Student: The target is a lipoprotein from Pseudonocardiaceae, and the site poses a chemical problem: its strands display aromatic rings right beside charged groups. How does a small binder cover the rings without leaving those charges buried and unpaired?

The target sequence is MAATVALVLAGAPAATAAPESVTKELHIEYGASVFHGTVTFSNRTVTIDGTLHAVGCRFIWGDSYAKSNYLGSGSSKQHCNKNHPIHVPVPADVAGGATLLKVFLDAPGAGQGHTEKWVYRDF

The starting minibinder, 89 residues long, is MTLRARIQVGVDEDGDRFLRVFYLDEKGRPIFVARVELDPDKDVSAEDLEKAREKALEELREYNPDVEGVRLRPFNDDVLPIRQEELLQ

In silico complex, binder last:
Amino acid sequence: MAATVALVLAGAPAATAAPESVTKELHIEYGASVFHGTVTFSNRTVTIDGTLHAVGCRFIWGDSYAKSNYLGSGSSKQHCNKNHPIHVPVPADVAGGATLLKVFLDAPGAGQGHTEKWVYRDF
Amino acid sequence: MTLRARIQVGVDEDGDRFLRVFYLDEKGRPIFVARVELDPDKDVSAEDLEKAREKALEELREYNPDVEGVRLRPFNDDVLPIRQEELLQ
């Protein structure tokens, strides 16, 4: 009874700060290997989340930038011939965080070794 | 022929560090070459860089026997203190 009325009106998030995170979809293929997931730009961190379908040994790498300034890198562990969840935090420890993440699906070994995608926070 | 490889230091989700080694093709596209695990408690050393050069050469020669050497370059000259001149000797 009382919880229904009070909760709805009292819980309005009008004073909630502007969203500090932006989430983008990410899809990367390298041969038969596929990553599908998201990139989330947060305050001082960019996070890659999703699933890696590895045919061969593969890992996910990210480089974060504020405009043209490199900030940091992050990586998953290597996974071989399996589907595995991916959670990669990438440092972006400046005011405002990163505006770009360069993401790689790396394939150790053979000399044609990854697919690269650029993910922009604001585009 | 001698390829110019670039390196970055990586840290995985458990905090384990490694070197990511790649080179740029003729169009400037990065081609991943090797992953070299690092000791967790030490800065990147000249020995680690030499190991990265050797592993990259090994991996590249497996698929391209014309490669005779690998010279290391920093991924970003302003961020990663890579002493390529020391390794190219």

Tutor: Every structure and binding effect we discuss is computed, not measured. At the start, binder F18, R20 and F32 lie across the target's aromatic F59, W61, F104 and H114. Binder R20 also forms a salt bridge with target D106, while binder D12, D14 and D16 pair with target K77.

Student: The first trial is Q8R/R35Y/N64Y. In the binder's strands, Q8 touches target W61 and hydrogen-bonds to D63, and R35 rests on target F59. Binder N64, in a loop, has no stable contact. Is the predicted result a better or a worse binder?

Tutor: A better binder, by prediction, so it becomes the parent, the design that later mutations build on. The pose shifts. R8 forms a salt bridge with target D63, hydrogen-bonds to Y65 and touches Y70. Y35 lies against target F59, W61 and P108 and hydrogen-bonds to D106, while Y64 finds no steady partner. Both the charge pairing and the hydroxyl-bearing ring plausibly suit this mixed surface, but their effects can't be separated.

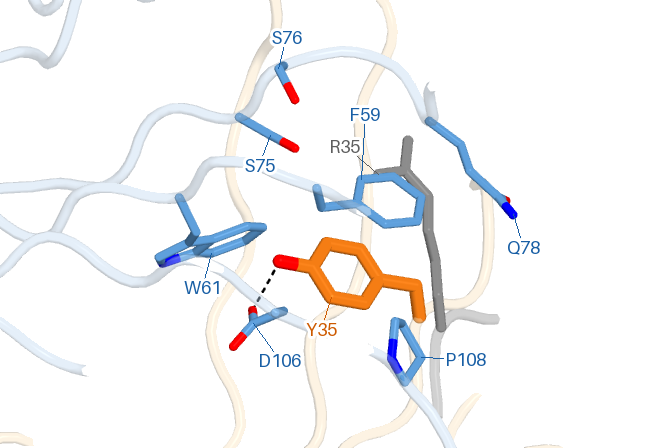
Binder R35Y beside target F59, W61, D106 and P108, with the old side chain gray, the new one orange and target residues blue. These views use one predicted model apiece and draw its polar contacts as dashes; the text follows the consensus of the predictions, so the two can differ.

Student: On that parent comes F32L/V79Q/L87R. Binder F32, in the third strand, touches target G109. Of the loop residues, V79 has no lasting contact and L87 grazes target W118. Does this compromise recognition?

Tutor: Yes, predicted recognition is badly compromised, and no reliable pose emerges. Leucine may fit against the target's loop less well than a broad ring does, though the other mutations could contribute.

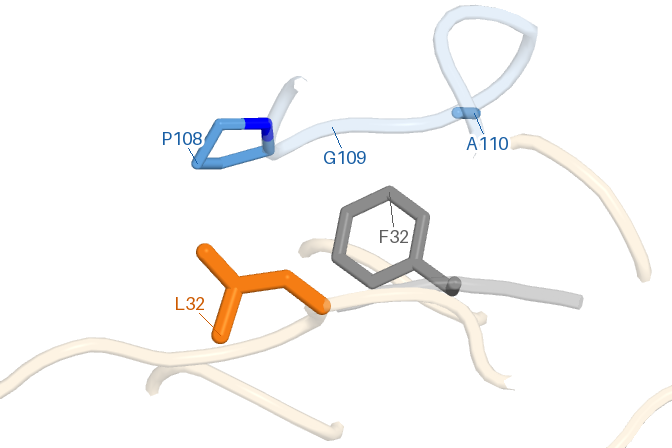
Binder F32L, overlaid on the parent's pose, near target P108, G109 and A110.

Student: Consider R20Y/F32N/Y35W. Binder R20, in the second strand, touches target W61 and F104 and pairs with D106. F32 meets target G109, and Y35 sits among target F59, W61, D106 and P108. Should these go into affinity maturation?

Tutor: No; they seem to undermine modelled binding severely, leaving no trustworthy pose. Target D106 would lose both its arginine partner and the hydroxyl at binder position 35, which added aromatic surface probably can't replace.

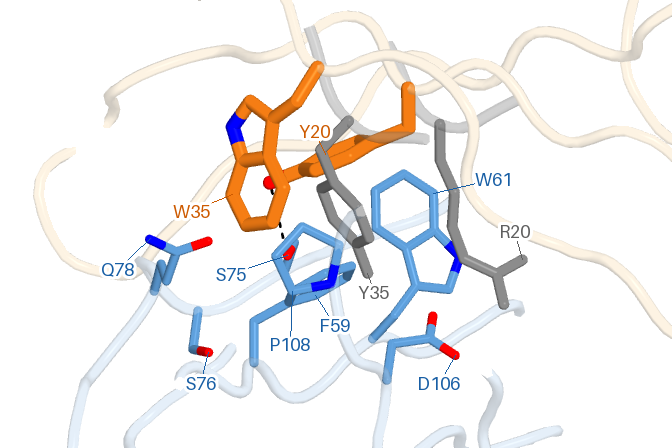
Binder Y35W and R20Y with target F59, W61, D106 and P108.

Student: In D16E/Y35H/Y63K, the binder's strand residue D16 starts out paired with target K77, Y35 bonded to target D106, and the helix residue Y63 against target A110. Is binding better afterward, or not?

Tutor: It's predicted to be far worse, and the binder can't be placed with confidence. Histidine may be too short to reach D106 as tyrosine does, but the altered acid and the lost helix ring are also suspects.

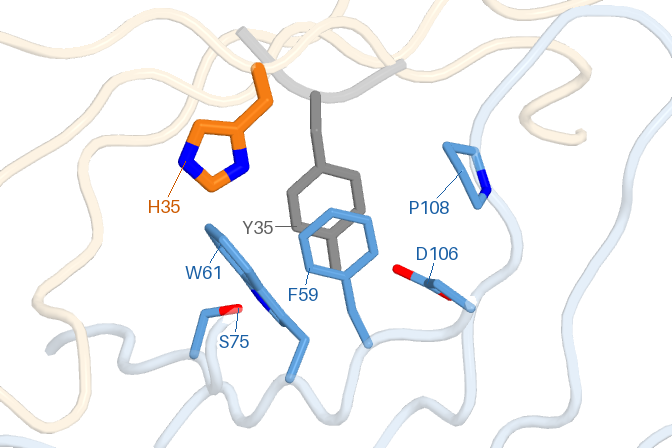
Binder Y35H with target F59, W61, S75, D106 and P108.

Student: E13T/Y35F/N76Y changes the same tyrosine and two binder loop residues: E13, which touches target H87, and N76, which has no steady partner. Could you assess whether that makes a better or a worse binder?

Tutor: A much worse one in the prediction, with no dependable pose. Phenylalanine keeps the ring but drops the hydroxyl, which suggests that the hydrogen bond to target D106 matters. The accompanying loop mutations keep that an inference.

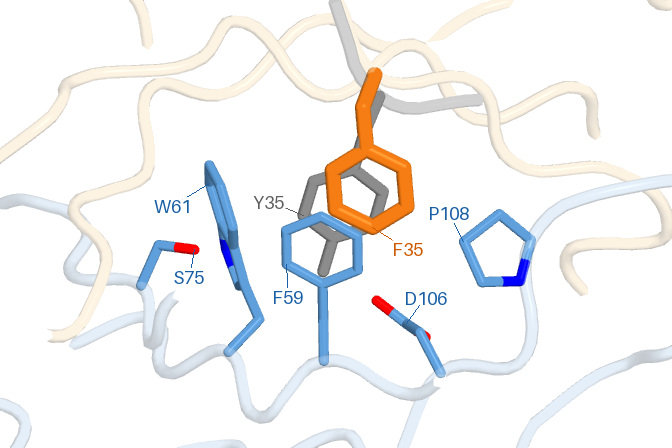
Binder Y35F, placed on the parent's pose, beside target F59, W61, D106 and P108.

Student: R20W/Y35M/Q84W replaces binder R20 and Y35, both in contact with target W61 and D106, plus loop residue Q84, which brushes target S68 and F123. Does recognition suffer?

Tutor: Yes, computed recognition suffers greatly. In a shifted pose, W20 touches target W61 and S75, while M35 and W84 hold no stable contact. Binder V11 gains target P91, but R8 loses target Y70, D16 its bridge to target K77, and F18 its contact with target F59. Removing the partners of D106 may unsettle the whole sheet's position.

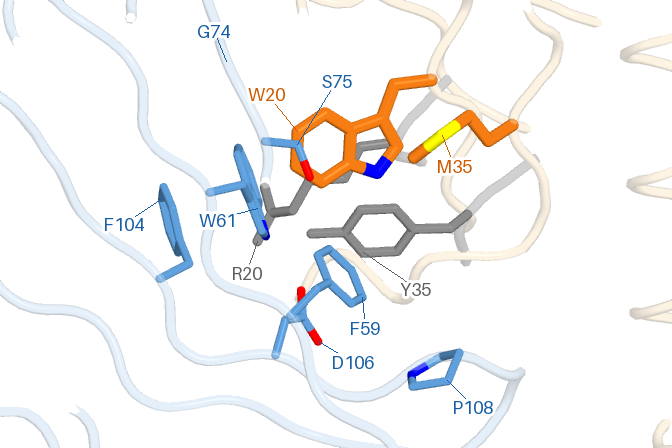
Binder R20W and Y35M with target F59, W61, S75, F104 and D106.

Student: R20A/Y64F/N76Q trims the binder arginine that spans target W61, F104 and D106, and changes two loop residues without steady contacts. Is it worth carrying into maturation?

Tutor: No; expected binding falls sharply, and no convincing pose remains. R20A is the likeliest cause, since only that position had a steady contact. Alanine offers neither the charge for an aspartate nor the reach to cover the rings.

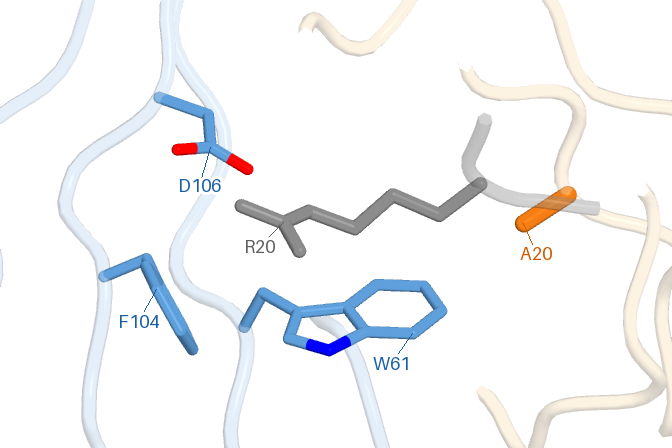
Binder R20A with target W61, F104 and D106.

Student: V11T/R20Q/Y64F changes that arginine and the unengaged Y64 again, along with binder V11, whose first-strand backbone hydrogen-bonds to the backbone of target S73 and S75. Is binding better, or not?

Tutor: Not better. It's modelled as far worse, without a credible pose. Glutamine is long and polar but neutral, so this fits a need for positive charge at position 20, although threonine might also disturb the strand pairing.

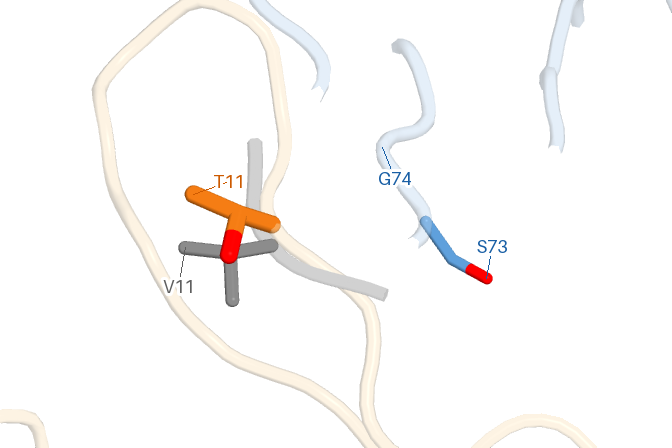
Binder V11T beside target S73 and G74.

Student: What about R8F/D16N/Q89Y? Binder R8 engages target D63, Y65 and Y70, D16 pairs with target K77, and the terminal Q89 has no regular contact. A better or a worse binder?

Tutor: A far worse binder is predicted, with its placement unresolved. Neutral side chains can't keep the salt bridges to D63 and K77, which is a plausible reason, though I can't say which matters more.

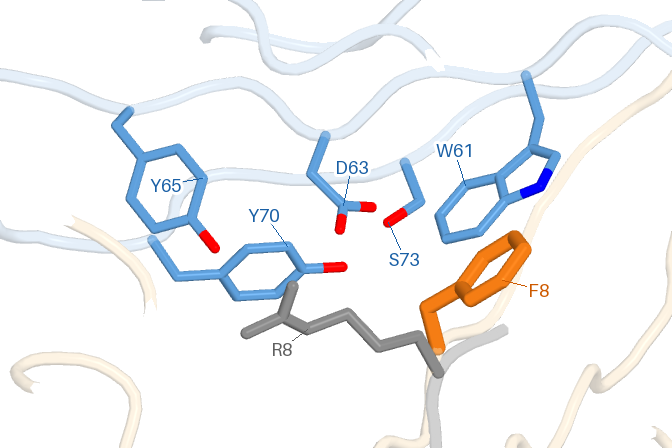
Binder R8F among target W61, D63, Y65 and Y70.

Student: In P30L/V33I/N76E, the binder's loop residue P30 starts against target H114, and third-strand V33 against target D106 and P108. N76 has no stable partner. Does this compromise recognition?

Tutor: No, predicted recognition improves greatly, and this becomes the parent. L30 still touches H114. I33 keeps valine's contacts, adds target G113 and H114, and makes a backbone hydrogen bond with target G109. E76 stays unengaged. As the pose shifts, binder R8 gains target W61, and R20 leaves target F104 and adds a salt bridge to D63. Slightly larger aliphatic groups, and a backbone freed from proline, may seat the strand better against the target's loop, but no mutation is tested alone.

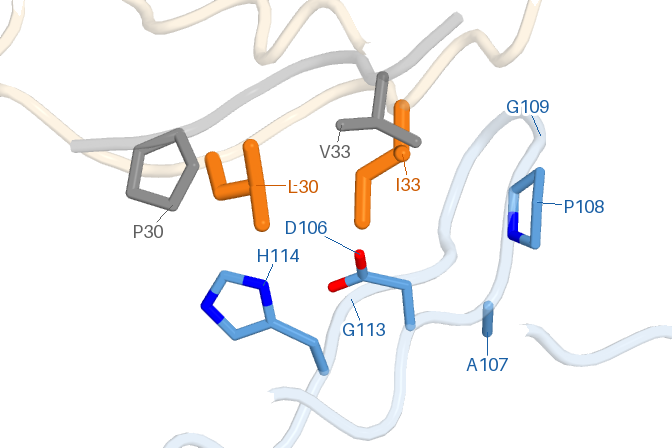
Binder V33I and P30L with target D106, P108, G109, G113 and H114.

Student: From this parent, take G10A/V11K/F22Q. Binder G10 skims target W61, S73 and G74, V11 pairs with the backbone of target S73 and S75, and second-strand F22 covers target F104 and H114. Should these go into maturation?

Tutor: No; they seem to weaken predicted binding. A10 presses on the residues glycine skimmed, K11 keeps the backbone bond to S75 but not S73, and Q22 hardly reaches F104 and H114. Binder D14 gains packing against target K77, while E13 loses target P89. Looser strand pairing and lost aromatic cover could each explain the decline.

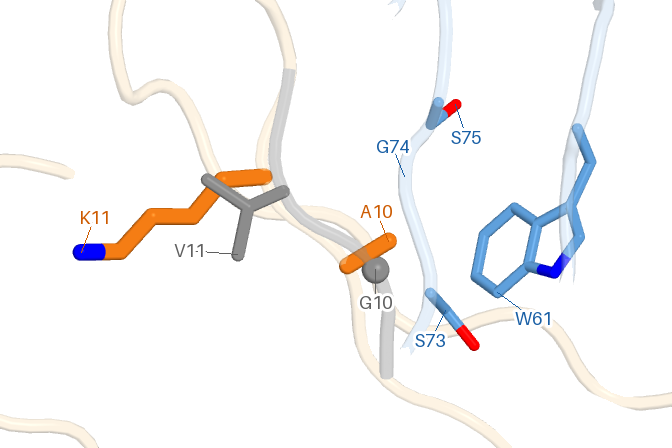
Binder V11K and G10A with target W61, S73, G74 and S75.

Student: G10A/R17Q/S45T again changes the glycine near target W61, S73 and G74. Binder R17, in a strand, and S45, in a loop, make no lasting target contact. Is binding better after this?

Tutor: No, it's computed to be far worse, with no reliable pose. A methyl group may crowd the paired strands, but the previous trial holds a pose with the same alanine. The contacts don't explain the larger drop.

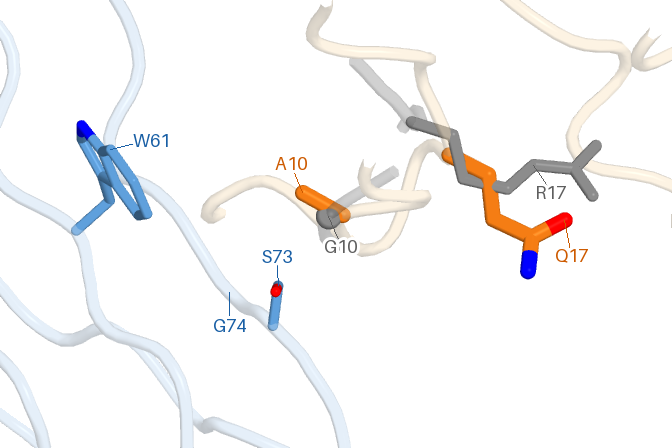
Binder G10A and R17Q with target W61, S73 and G74.

Student: G10I/D12A/R20V alters that closely placed glycine, binder D12, which pairs with target K77, and R20, now touching target W61 and bridging D63 and D106. Would you judge the binder better or worse?

Tutor: Much worse, according to the prediction, and no pose is trustworthy. Salt bridges are removed while a branched side chain enters where the strands meet, and either might be enough.

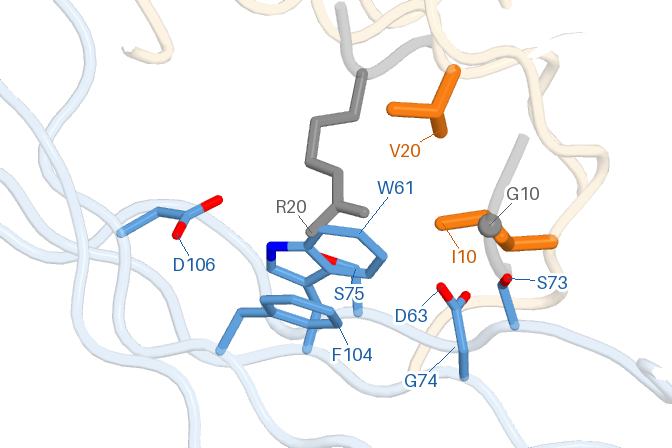
Binder G10I and R20V with target W61, D63, G74 and D106.

Student: Then R8F/G10Y/D14Q. Binder R8 contacts target W61, D63, Y65 and Y70, G10 lies close to target G74, and loop residue D14 pairs with target K77. Is recognition compromised?

Tutor: Yes, severely in the model, which gives no clear pose. Both trials containing R8F fare badly, consistent with target D63 needing a charged partner. Bulk at position 10 and the lost acid are alternative explanations here.

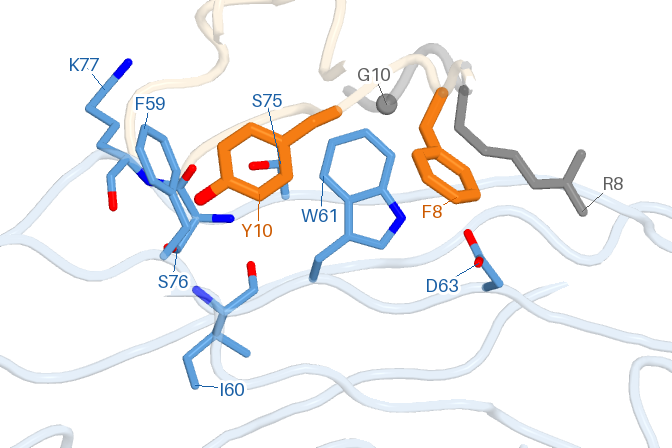
Binder R8F and G10Y, superimposed on the parent's pose, with target F59, W61, D63 and S75.

Student: F18L/F22L/I33Y lies wholly in the binder's strands. F18 touches target F59, F22 covers target F104 and H114, and I33 contacts target D106, P108, G109, G113 and H114. Does this set belong in maturation?

Tutor: No; it appears to cut expected binding heavily. The pose shifts, L18 moves to target W61 and S75, and L22 loses steady contact. Y33 keeps the packing and hydrogen-bonds to the backbone of target A107 and G113, but loses the G109 bond. Binder R20 also loses its bridge to target D63. The new bonds apparently can't make up for those losses and the missing phenyl rings.

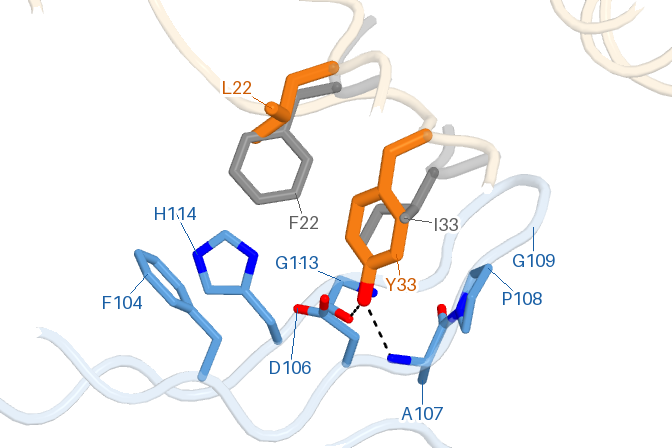
Binder I33Y and F22L with target F104, A107, G109, G113 and H114.

Student: In F18Y/L30I/L80M, binder F18 starts on target F59, while loop residues L30 and L80 touch target H114 and K67, respectively. Is binding better, or not?

Tutor: Not better; predicted binding is about the same, so the parent stays. Y18 keeps F59 and I30 keeps H114, while M80 lets go of K67 and binder I33 loses target D106. Similar side chains seem acceptable at 18 and 30, and the K67 contact may matter little.

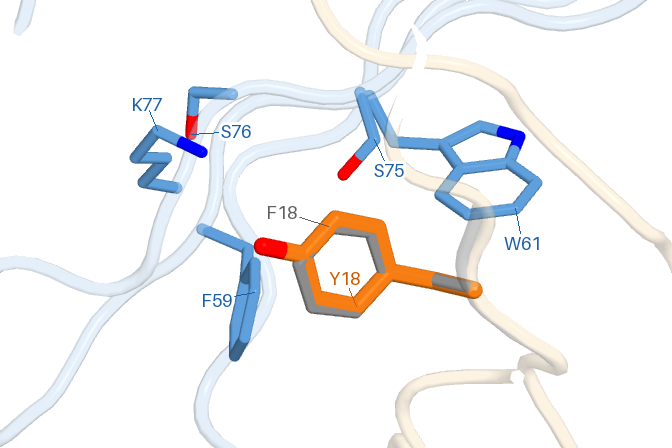
Binder F18Y with target F59, W61, S75 and K77.

Student: Which design is the best overall?

Tutor: The one carrying Q8R/R35Y/N64Y and P30L/V33I/N76E. It is predicted to bind far better than the start, with a confidently modelled interface.

Its sequence is MTLRARIRVGVDEDGDRFLRVFYLDEKGRLIFIAYVELDPDKDVSAEDLEKAREKALEELREYYPDVEGVRLRPFEDDVLPIRQEELLQ

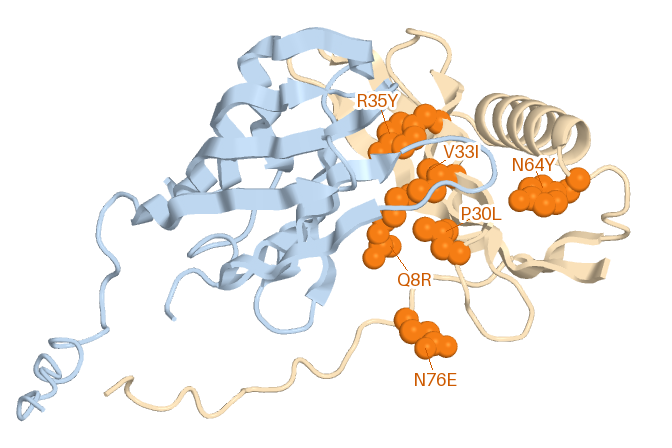
The whole final complex, with the target pale blue, the binder pale orange and side chains that differ from the start as orange spheres.

Student: So what does this target want from a binder?

Tutor: The mutations come in groups, so single-position preferences are inferred. The predictions favor side chains that cover rings while satisfying nearby acids: binder arginines at 8 and 20 over target W61, pairing with D63 and D106, and tyrosine at 35 against target F59 and W61, with its hydroxyl on D106. They also favor binder acids at 12, 14 and 16 around target K77.

Around that core, they favor binder aromatics at 18, 22 and 32, leucine or isoleucine at 30, and isoleucine at 33 against the target's loop. Glycine at 10 and valine at 11 suit the backbone pairing with target S73 and S75. They argue against adding bulk at 10, shrinking the aromatic side chains, neutralizing the salt bridges, or replacing Y35, even with another ring.